A Helical Minibinder Against a DUF3833 Protein

The target was a DUF3833 domain-containing protein from Neptuniibacter: MTKENFDLLTYFTGTKRAYGLFQDRFGTVRRRFTVDIVGSVQSGQLRLEESFLYDDGETDKRIWLINSQGGNRFIGRADDVIDHATGKVTGSTLHWQYRMNLKVGNRTIKVDFDDWMFMMPDQILINRAEIKKFGLLLGTVFISFSPIPTEDP

The starting design was a 65-residue minibinder: DDDDDDDDDDDEDLIKEAKEFLSFLKKAYRYAKKHGGPPEYIKFLKDAYNATVALLRRLKRRRRQ

Structure prediction before any mutation:
Amino acid sequence: MTKENFDLLTYFTGTKRAYGLFQDRFGTVRRRFTVDIVGSVQSGQLRLEESFLYDDGETDKRIWLINSQGGNRFIGRADDVIDHATGKVTGSTLHWQYRMNLKVGNRTIKVDFDDWMFMMPDQILINRAEIKKFGLLLGTVFISFSPIPTEDP
Amino acid sequence: DDDDDDDDDDDEDLIKEAKEFLSFLKKAYRYAKKHGGPPEYIKFLKDAYNATVALLRRLKRRRRQ
């Protein structure tokens, strides 16, 4: 049987739409958001432009620069990421890990993101990320990515 | 060896980080108490504070060894 790894750079090349939410450790959904994602590859580097829109009208942007490290491993960088993120693809699963500076009010705390992403049929990518501090679960992010449908006029 | 030195530096960074988190938790607790925050949130802040204190004590004990 074919043992093909999920192709991270190919999947994110082009445009995607994501829908997500943040759920605190008590099960309460605190934020809902959408993300418009534009990805391109130049010289083996994937550039992901993420444009966030939150349910309170707040917007934000994040740019990932992602490089393959050979095999099924990846390194990523973004402005809010401490040092770099690391990723590993195993079959249809991507494990993406990083530390980031998270703004909470007028304070910033360093947190750990432990992202698991699962490729589903129809090019839907399901992402569940745990946010922790010193191993203590602060909350969970759920995101679903999908291709943006093309409409003919 | 550089690996050993790197481990010691990581412990000191973790100690500093734990102290900063304790400060954050204490301020968040005081704010939540003053403004009538949900009881389960206030309890979580206390439990997180105590857990972080325990972590800090373990890190300082390991450093002394």
């Amino acid at each position: 049987m074919t043992k093909e790894n999920f192709d991270l750079l190919t999947y994110f090349t082009g445009t995607k739409r994501a829908y997500g939410l943040f759920q605190d450790r008590f099960g309460t959904v605190r934020r809902r958001f959408t993300v418009d994602i534009v990805g391109s590859v130049q010289s083996g580097q994937l550039r992901l432009e993420e444009s966030f829109l939150y349910d309170d009208g707040e917007t934000d942007k994040r740019i990932w620069l992602i490089n393959s490290q050979g095999g099924n491993r990846f390194i990523g960088r973004a402005d809010d990421v401490i040092d770099h993120a690391t990723g590993k693809v195993t079959g249809s699963t991507l494990h993406w890990q990083y530390r980031m500076n998270l703004k909470v009010g007028n304070r910033t705390i360093k947190v750990d993101f432990d992202d698991w992403m699962f490729m589903m049929p129809d090019q839907i990518l399901i992402n569940r990320a745990e946010i922790k501090k010193f191993g203590l679960l602060l909350g969970t992010v759920f995101i679903s990515f999908s291709p943006i449908p093309t409409e003919d006029p | 060896d550089d690996d050993d030195d790197d481990d010691d530096d990581d412990d000191e960074d973790l100690i500093k980080e734990a102290k900063e988190f304790l400060s954050f938790l204490k301020k968040a607790y005081r704010y939540a108490k003053k403004h009538g925050g949900p009881p389960e949130y206030i309890k979580f802040l206390k439990d997180a504070y105590n857990a972080t204190v325990a972590l800090l004590r373990r890190l300082k004990r390991r450093r002394r060894q």

The site lay mostly on strands of the target. It mixed basic side chains (Arg25, Arg30, Arg99, Arg107, Lys110, Lys133) with aliphatic ones (Val104, Ile109, Leu136, Leu138) and the loop aromatics Phe26 and Phe134. The binder faced it with two helices joined by a loop. All complexes described here were modelled, and all outcomes were computed from them rather than measured. Each candidate carried swaps in the binder and was compared with the parent sequence, the best design at that point.

1. Glycine 37 to glutamate changed a loop residue that had no lasting contact with the target. The candidate was predicted to bind more tightly and became the parent sequence. Glu37 formed a salt bridge with target Arg30, which probably gave the loop an anchor on this basic surface.

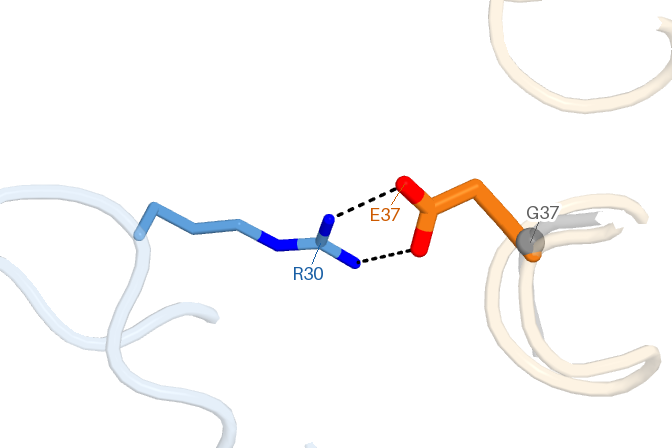
Glycine 37 to glutamate beside target Arg30, with the old binder laid onto the new pose; the old residue is gray, the new one orange and the target's residues blue. Throughout, dashed lines are the polar contacts of just the one model drawn; some don't hold up in repeat predictions, and the text doesn't count them.

2. Tyrosine 41 to glutamine replaced a ring in the second helix that rested on target Phe26. The predicted effect was an impairment, and the swap was dropped. Gln41 still touched Phe26, so the contacts alone did not explain the loss; an amide may have been a poorer partner for that ring than another aromatic.

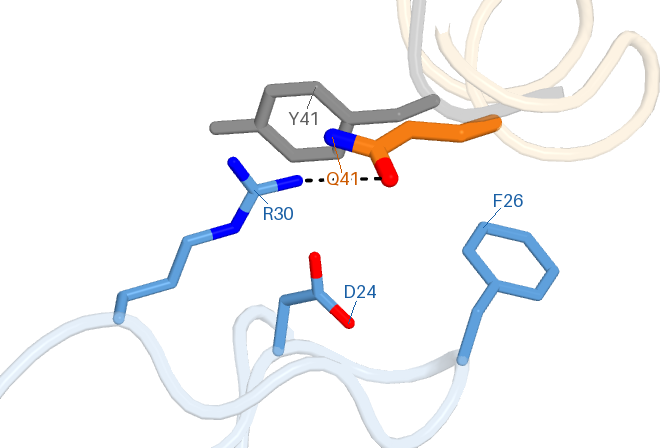
Tyrosine 41 to glutamine, with target Asp24, Phe26 and Arg30.

3. Serine 23 to alanine, phenylalanine 24 to tyrosine and leucine 55 to arginine came together. Ser23 had hydrogen-bonded to target Arg107, Phe24 had lain against target Val104 and Ile109, and Leu55 against target Phe134. Set against the parent sequence, the candidate was superior in modelled binding, and all three swaps were kept. Ala23 now leaned on Arg107, while Tyr24 and Arg55 retained their predecessors' partners. The contacts offered no clear cause, and no single swap could be credited.

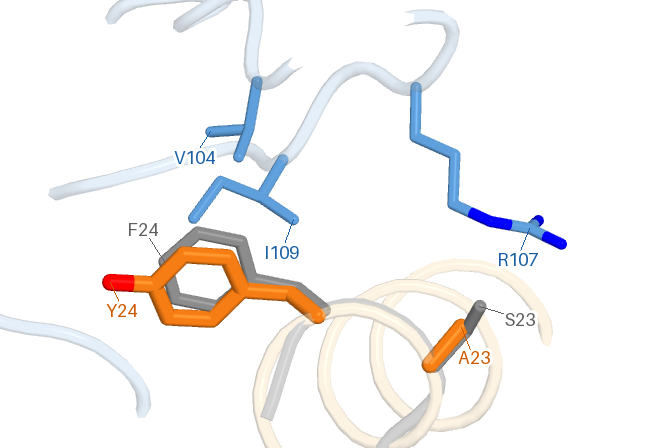
Phenylalanine 24 to tyrosine and serine 23 to alanine, with target Val104, Arg107 and Ile109.

4. Glutamate 37 to glutamine neutralized the partner of target Arg30, and arginine 55 to tryptophan altered a neighbour of target Phe134. The pair greatly lowered predicted affinity and was discarded. The binder could not be placed reliably. Loss of the salt bridge, the bulk of the indole, or both may have been responsible.

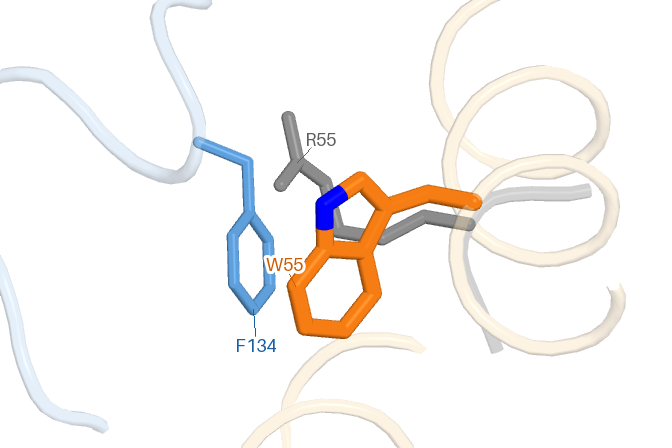
Arginine 55 to tryptophan, with target Phe134.

5. Phenylalanine 21 to glutamine was paired with glutamate 40 to valine. Phe21 had nestled among target Lys133, Phe134 and Leu138, and Glu40 had touched target Phe26. This sequence was expected to bind far more loosely and was set aside. No dependable binding geometry emerged. A polar amide in that largely nonpolar setting was a plausible cause, although the valine's effect could not be separated from it.

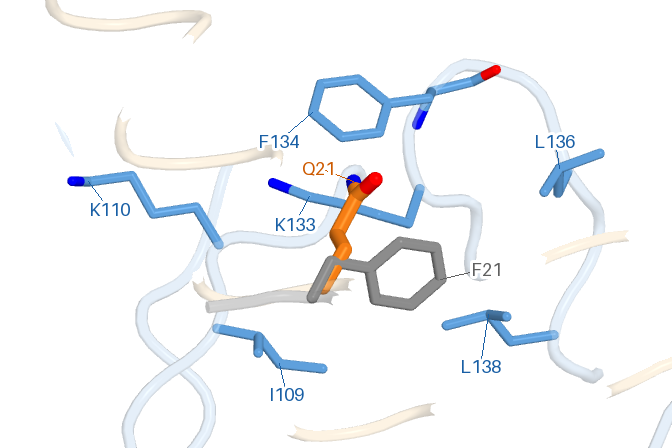
Phenylalanine 21 to glutamine, laid onto the earlier design's pose, with target Ile109, Lys133, Phe134 and Leu138.

6. Leucine 14 to tyrosine, glutamate 20 to tryptophan and alanine 48 to tyrosine enlarged residues that had only grazed the target, the first at Phe134, the second at Thr108 and Ile109, and the third at Leu136. The prediction was a severe impairment, and the parent sequence stayed. The arrangement of the complex was left uncertain. Light contact need not imply spare room, and one or more of the rings may have crowded the interface or the binder's own fold.

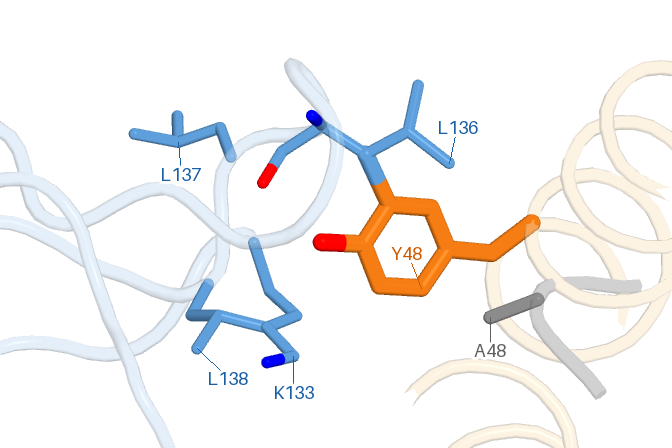
Alanine 48 to tyrosine, with target Lys133, Leu136, Leu137 and Leu138.

7. Alanine 23 to aspartate and tyrosine 24 to alanine changed adjacent residues, the former resting on target Arg107 and the latter on target Val104 and Ile109. Computed binding was far inferior to that of the parent sequence, and neither swap was kept. Asp23 gained a salt bridge with Arg107, but Ala24 merely brushed that arginine and no longer reached the aliphatic pair. The new charge pair apparently could not repay the lost hydrophobic cover.

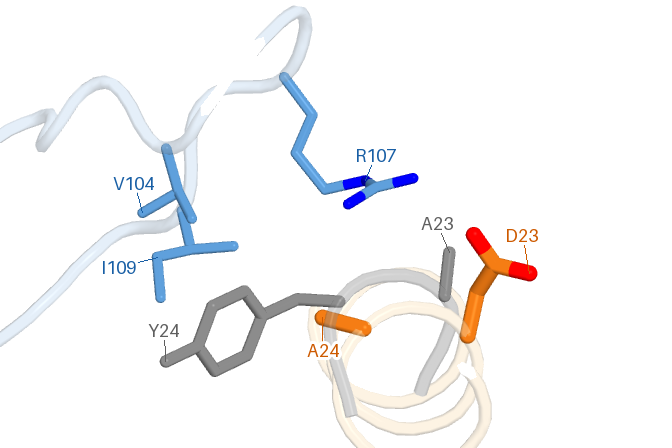
Tyrosine 24 to alanine and alanine 23 to aspartate, with target Val104, Arg107 and Ile109.

8. Aspartate 13 to glutamate lengthened a side chain with no regular target partner, while glutamate 37 to glycine removed the one paired with target Arg30. In the model, affinity fell steeply, and the candidate was dropped. Glu13 formed a salt bridge with target Lys110, whereas Gly37 held no stable contact. Given the first candidate, the lost loop anchor was the likelier cause.

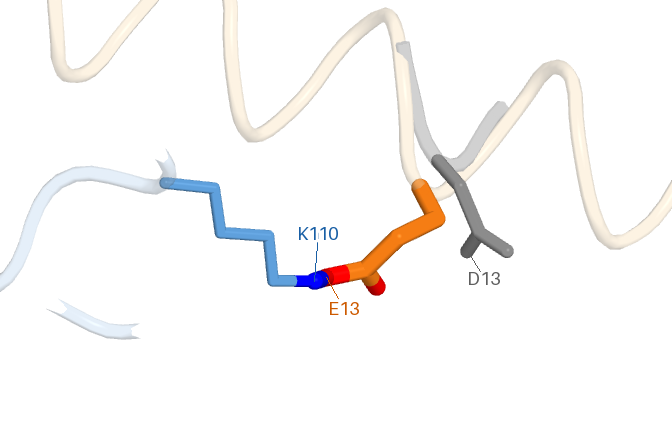
Aspartate 13 to glutamate, with target Lys110.

9. Lysine 27 to aspartate came with glutamate 40 to asparagine. Lys27 had no persistent contact, though in the starting design it had stood near the like charge of target Arg107; Glu40 had touched target Phe26. The candidate was predicted to bind more tightly and became the parent sequence. Asp27 lay against Arg107 in a salt bridge, the backbone of binder Ala23 gained a hydrogen bond to the same arginine, and Asn40 stayed on Phe26. Charge reversal was the natural explanation, though it was not tested alone.

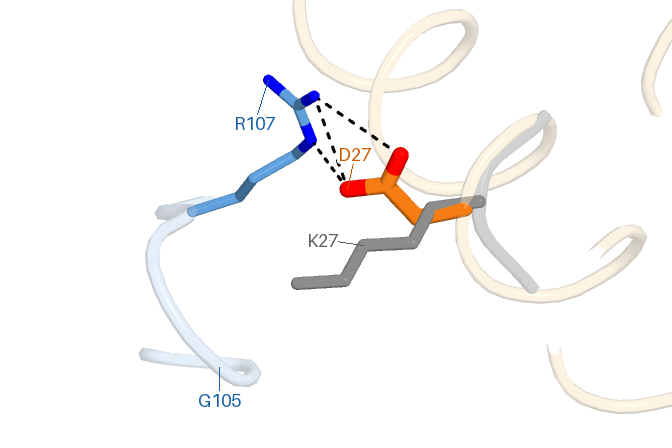
Lysine 27 to aspartate, with target Gly105 and Arg107.

10. Phenylalanine 44 to tryptophan enlarged a ring that sat against target Arg25, Phe26 and Leu138. The prediction was a probable wash, so phenylalanine stayed. Trp44 met the same residues, suggesting that this spot accepted a larger aromatic without rewarding it.

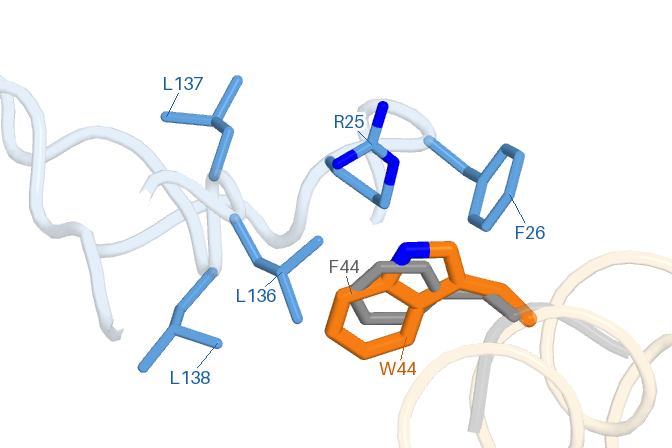
Phenylalanine 44 to tryptophan, with target Arg25, Phe26 and Leu136 to Leu138.

11. Phenylalanine 21 to aspartate and phenylalanine 44 to valine took a ring from each helix. Phe21 had contacted target Ile109, Lys133, Phe134 and Leu138, and Phe44 target Arg25, Phe26 and Leu138. Modelled binding proved far inferior, and the parent sequence was retained. The binder shifted: Asp21 paired with Lys133 and touched Phe134, while Val44 met target Leu136. Some contacts formed elsewhere, but others vanished, including the salt bridge from binder Glu20 to target Lys110. The rings had probably helped hold the helices in register.

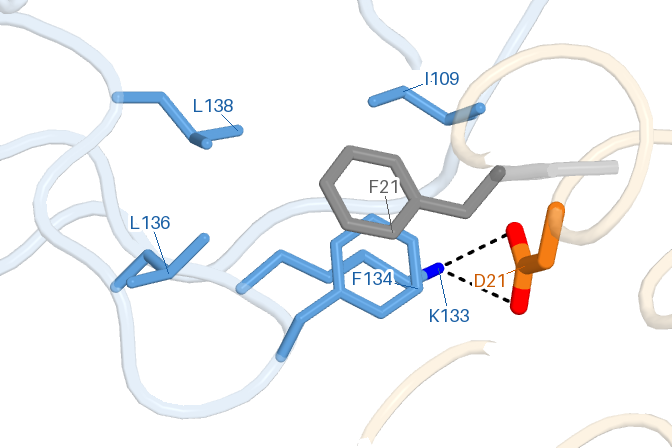
Phenylalanine 21 to aspartate, with target Ile109, Lys133, Phe134, Leu136 and Leu138.

12. Glutamate 17 to tryptophan replaced an acid that formed salt bridges with target Arg99 and Lys133 and lay against target Lys110. This swap alone sharply lowered predicted affinity and was rejected. Trp17 kept only the Lys110 contact. The basic cluster seemed to need a countercharge, which added bulk could not supply.

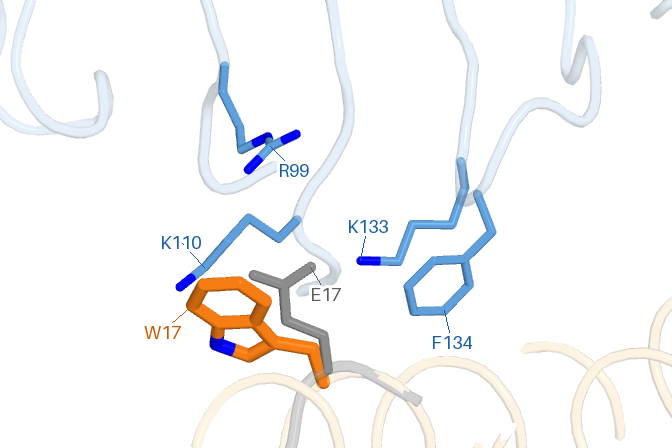
Glutamate 17 to tryptophan, with target Arg99, Lys110, Lys133 and Phe134.

13. Alanine 23 to glutamine, alanine 48 to proline and arginine 55 to leucine were combined. Ala23 had engaged target Arg107 through packing and its backbone, Ala48 had skimmed target Leu136, and Arg55 had rested on target Phe134. The sequence was computed to bind far more loosely and was abandoned. It yielded no trustworthy complex. Proline, which interrupts helical hydrogen bonding, was the chief suspect, although its effect was not isolated.

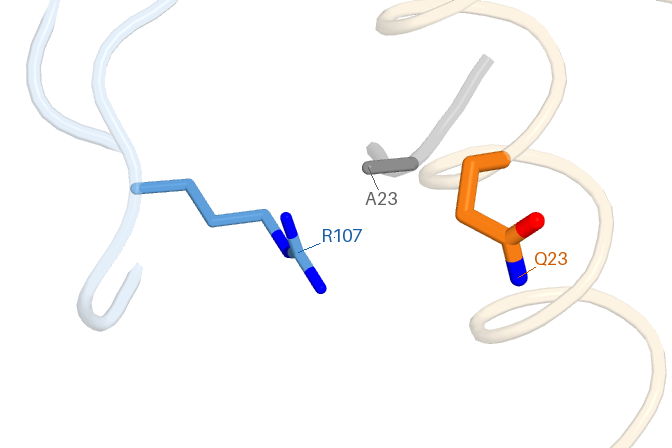
Alanine 23 to glutamine, with target Arg107.

14. Arginine 55 to methionine removed the charge from a side chain lying on target Phe134. The expected effect on binding was negligible, and arginine remained. Met55 kept the contact, while binder Asp27 lost its packing against target Arg107. Phe134 probably recognized the nonpolar stretch of either side chain, with little regard for charge.

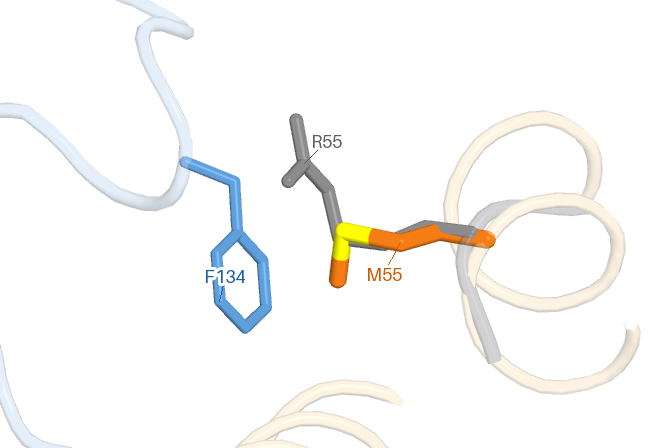
Arginine 55 to methionine, with target Phe134.

15. Tyrosine 24 to valine and phenylalanine 44 to arginine replaced the ring covering target Val104 and Ile109 and the ring meeting target Arg25, Phe26 and Leu138. Beside the parent sequence, the candidate was far inferior in predicted binding and was discarded. Its position on the target was unresolved. Valine may have been too short, and arginine may have been repelled by Arg25.

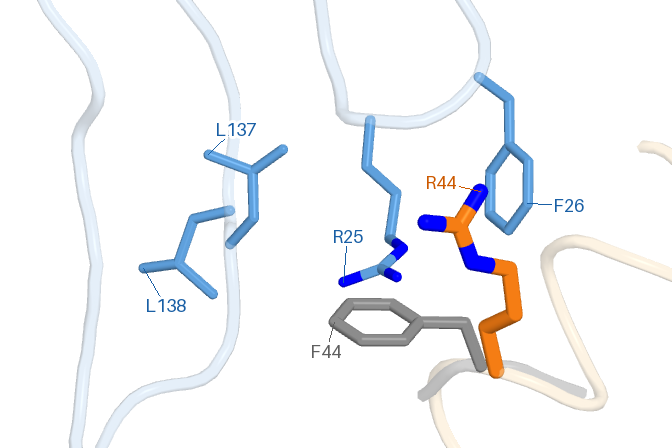
Phenylalanine 44 to arginine, laid onto the earlier design's pose, with target Arg25, Phe26, Leu137 and Leu138.

16. Glutamate 20 to isoleucine accompanied tyrosine 41 to glutamine. Glu20 had formed a salt bridge with target Lys110, and Tyr41 by now touched target Phe26 and Arg30. The model indicated much lower affinity, and neither swap was adopted. Ile20 only grazed target Thr108 and Ile109, and Gln41 kept just Phe26. Binder Asp27 and Phe44 also lost their packing against target Arg107 and Leu138, respectively. Gln41 alone had cost less in an earlier parent sequence, so the broken salt bridge probably added to the damage.

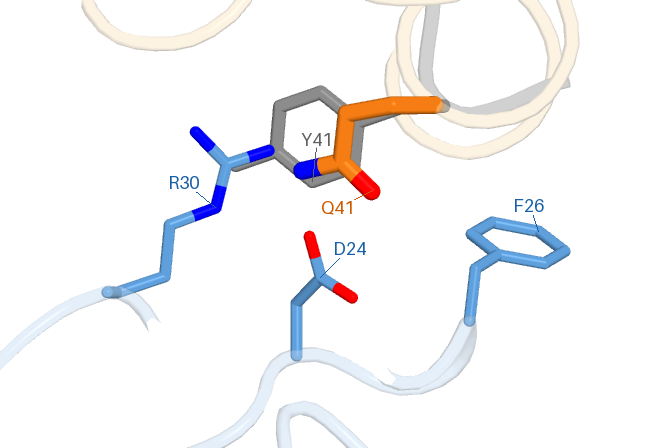
Tyrosine 41 to glutamine, with target Asp24, Phe26 and Arg30.

17. Aspartate 27 to glutamate lengthened the partner of target Arg107, and phenylalanine 44 to tryptophan enlarged the ring on target Arg25, Phe26 and Leu138. The candidate was predicted to bind about as tightly as the parent sequence, which was retained. Both positions kept their partners, and binder Tyr41 reached target Asp24, but the binder's Glu20 salt bridge and Ala23 hydrogen bond disappeared. Preserving an acid and an aromatic apparently mattered more than their exact size.

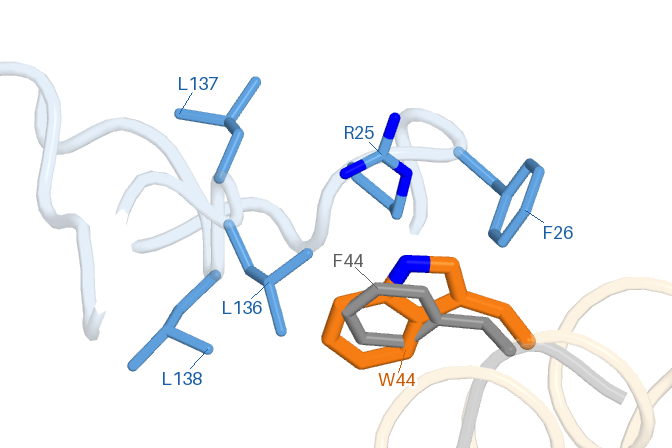
Phenylalanine 44 to tryptophan, with target Arg25, Phe26 and Leu136 to Leu138.

18. Leucine 14 to methionine changed a residue in glancing contact with target Phe134. The computed result was a probable wash, and leucine stayed. Met14 settled more fully against the ring, but the contact was perhaps too peripheral to matter.

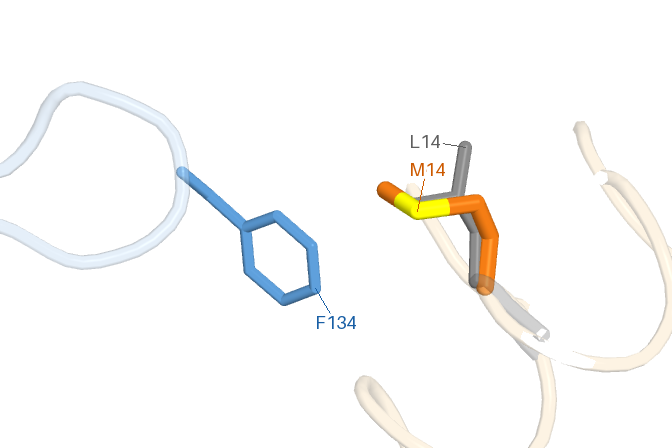
Leucine 14 to methionine, with target Phe134.

The best design was candidate 9, which carried Ala23, Tyr24, Asp27, Glu37, Asn40 and Arg55 in place of the starting residues. It was predicted to bind far better than the starting design, through a confidently modelled interface. Its sequence was: DDDDDDDDDDDEDLIKEAKEFLAYLKDAYRYAKKHGEPPNYIKFLKDAYNATVARLRRLKRRRRQ

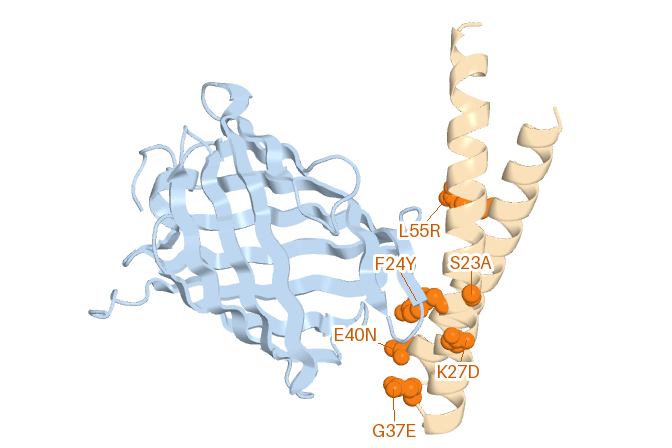
The final complex, with the target pale blue, the binder pale orange and the side chains that differ from the start as orange spheres.

The predictions favored a binder that met the target's basic residues with acids: glutamate 17 for Arg99 and Lys133, glutamate 37 for Arg30, aspartate or glutamate 27 for Arg107, and probably glutamate 20 for Lys110. They also favored aromatics on the target's nonpolar patches: phenylalanine 21 among Ile109, Phe134 and Leu138, a ring at position 24 over Val104 and Ile109, and tyrosine 41 and phenylalanine or tryptophan 44 beside Phe26. Single swaps supported the preferences at binder positions 17, 37 and 41, while the rest were inferred from combined swaps. Binder positions 14 and 55 tolerated methionine.

The predictions disfavored removing those acids, trading the rings for small or polar side chains, and combinations that put several bulky rings at lightly touching positions or proline in the second helix. A new salt bridge did not rescue any candidate that had given up an aromatic contact or the loop anchor.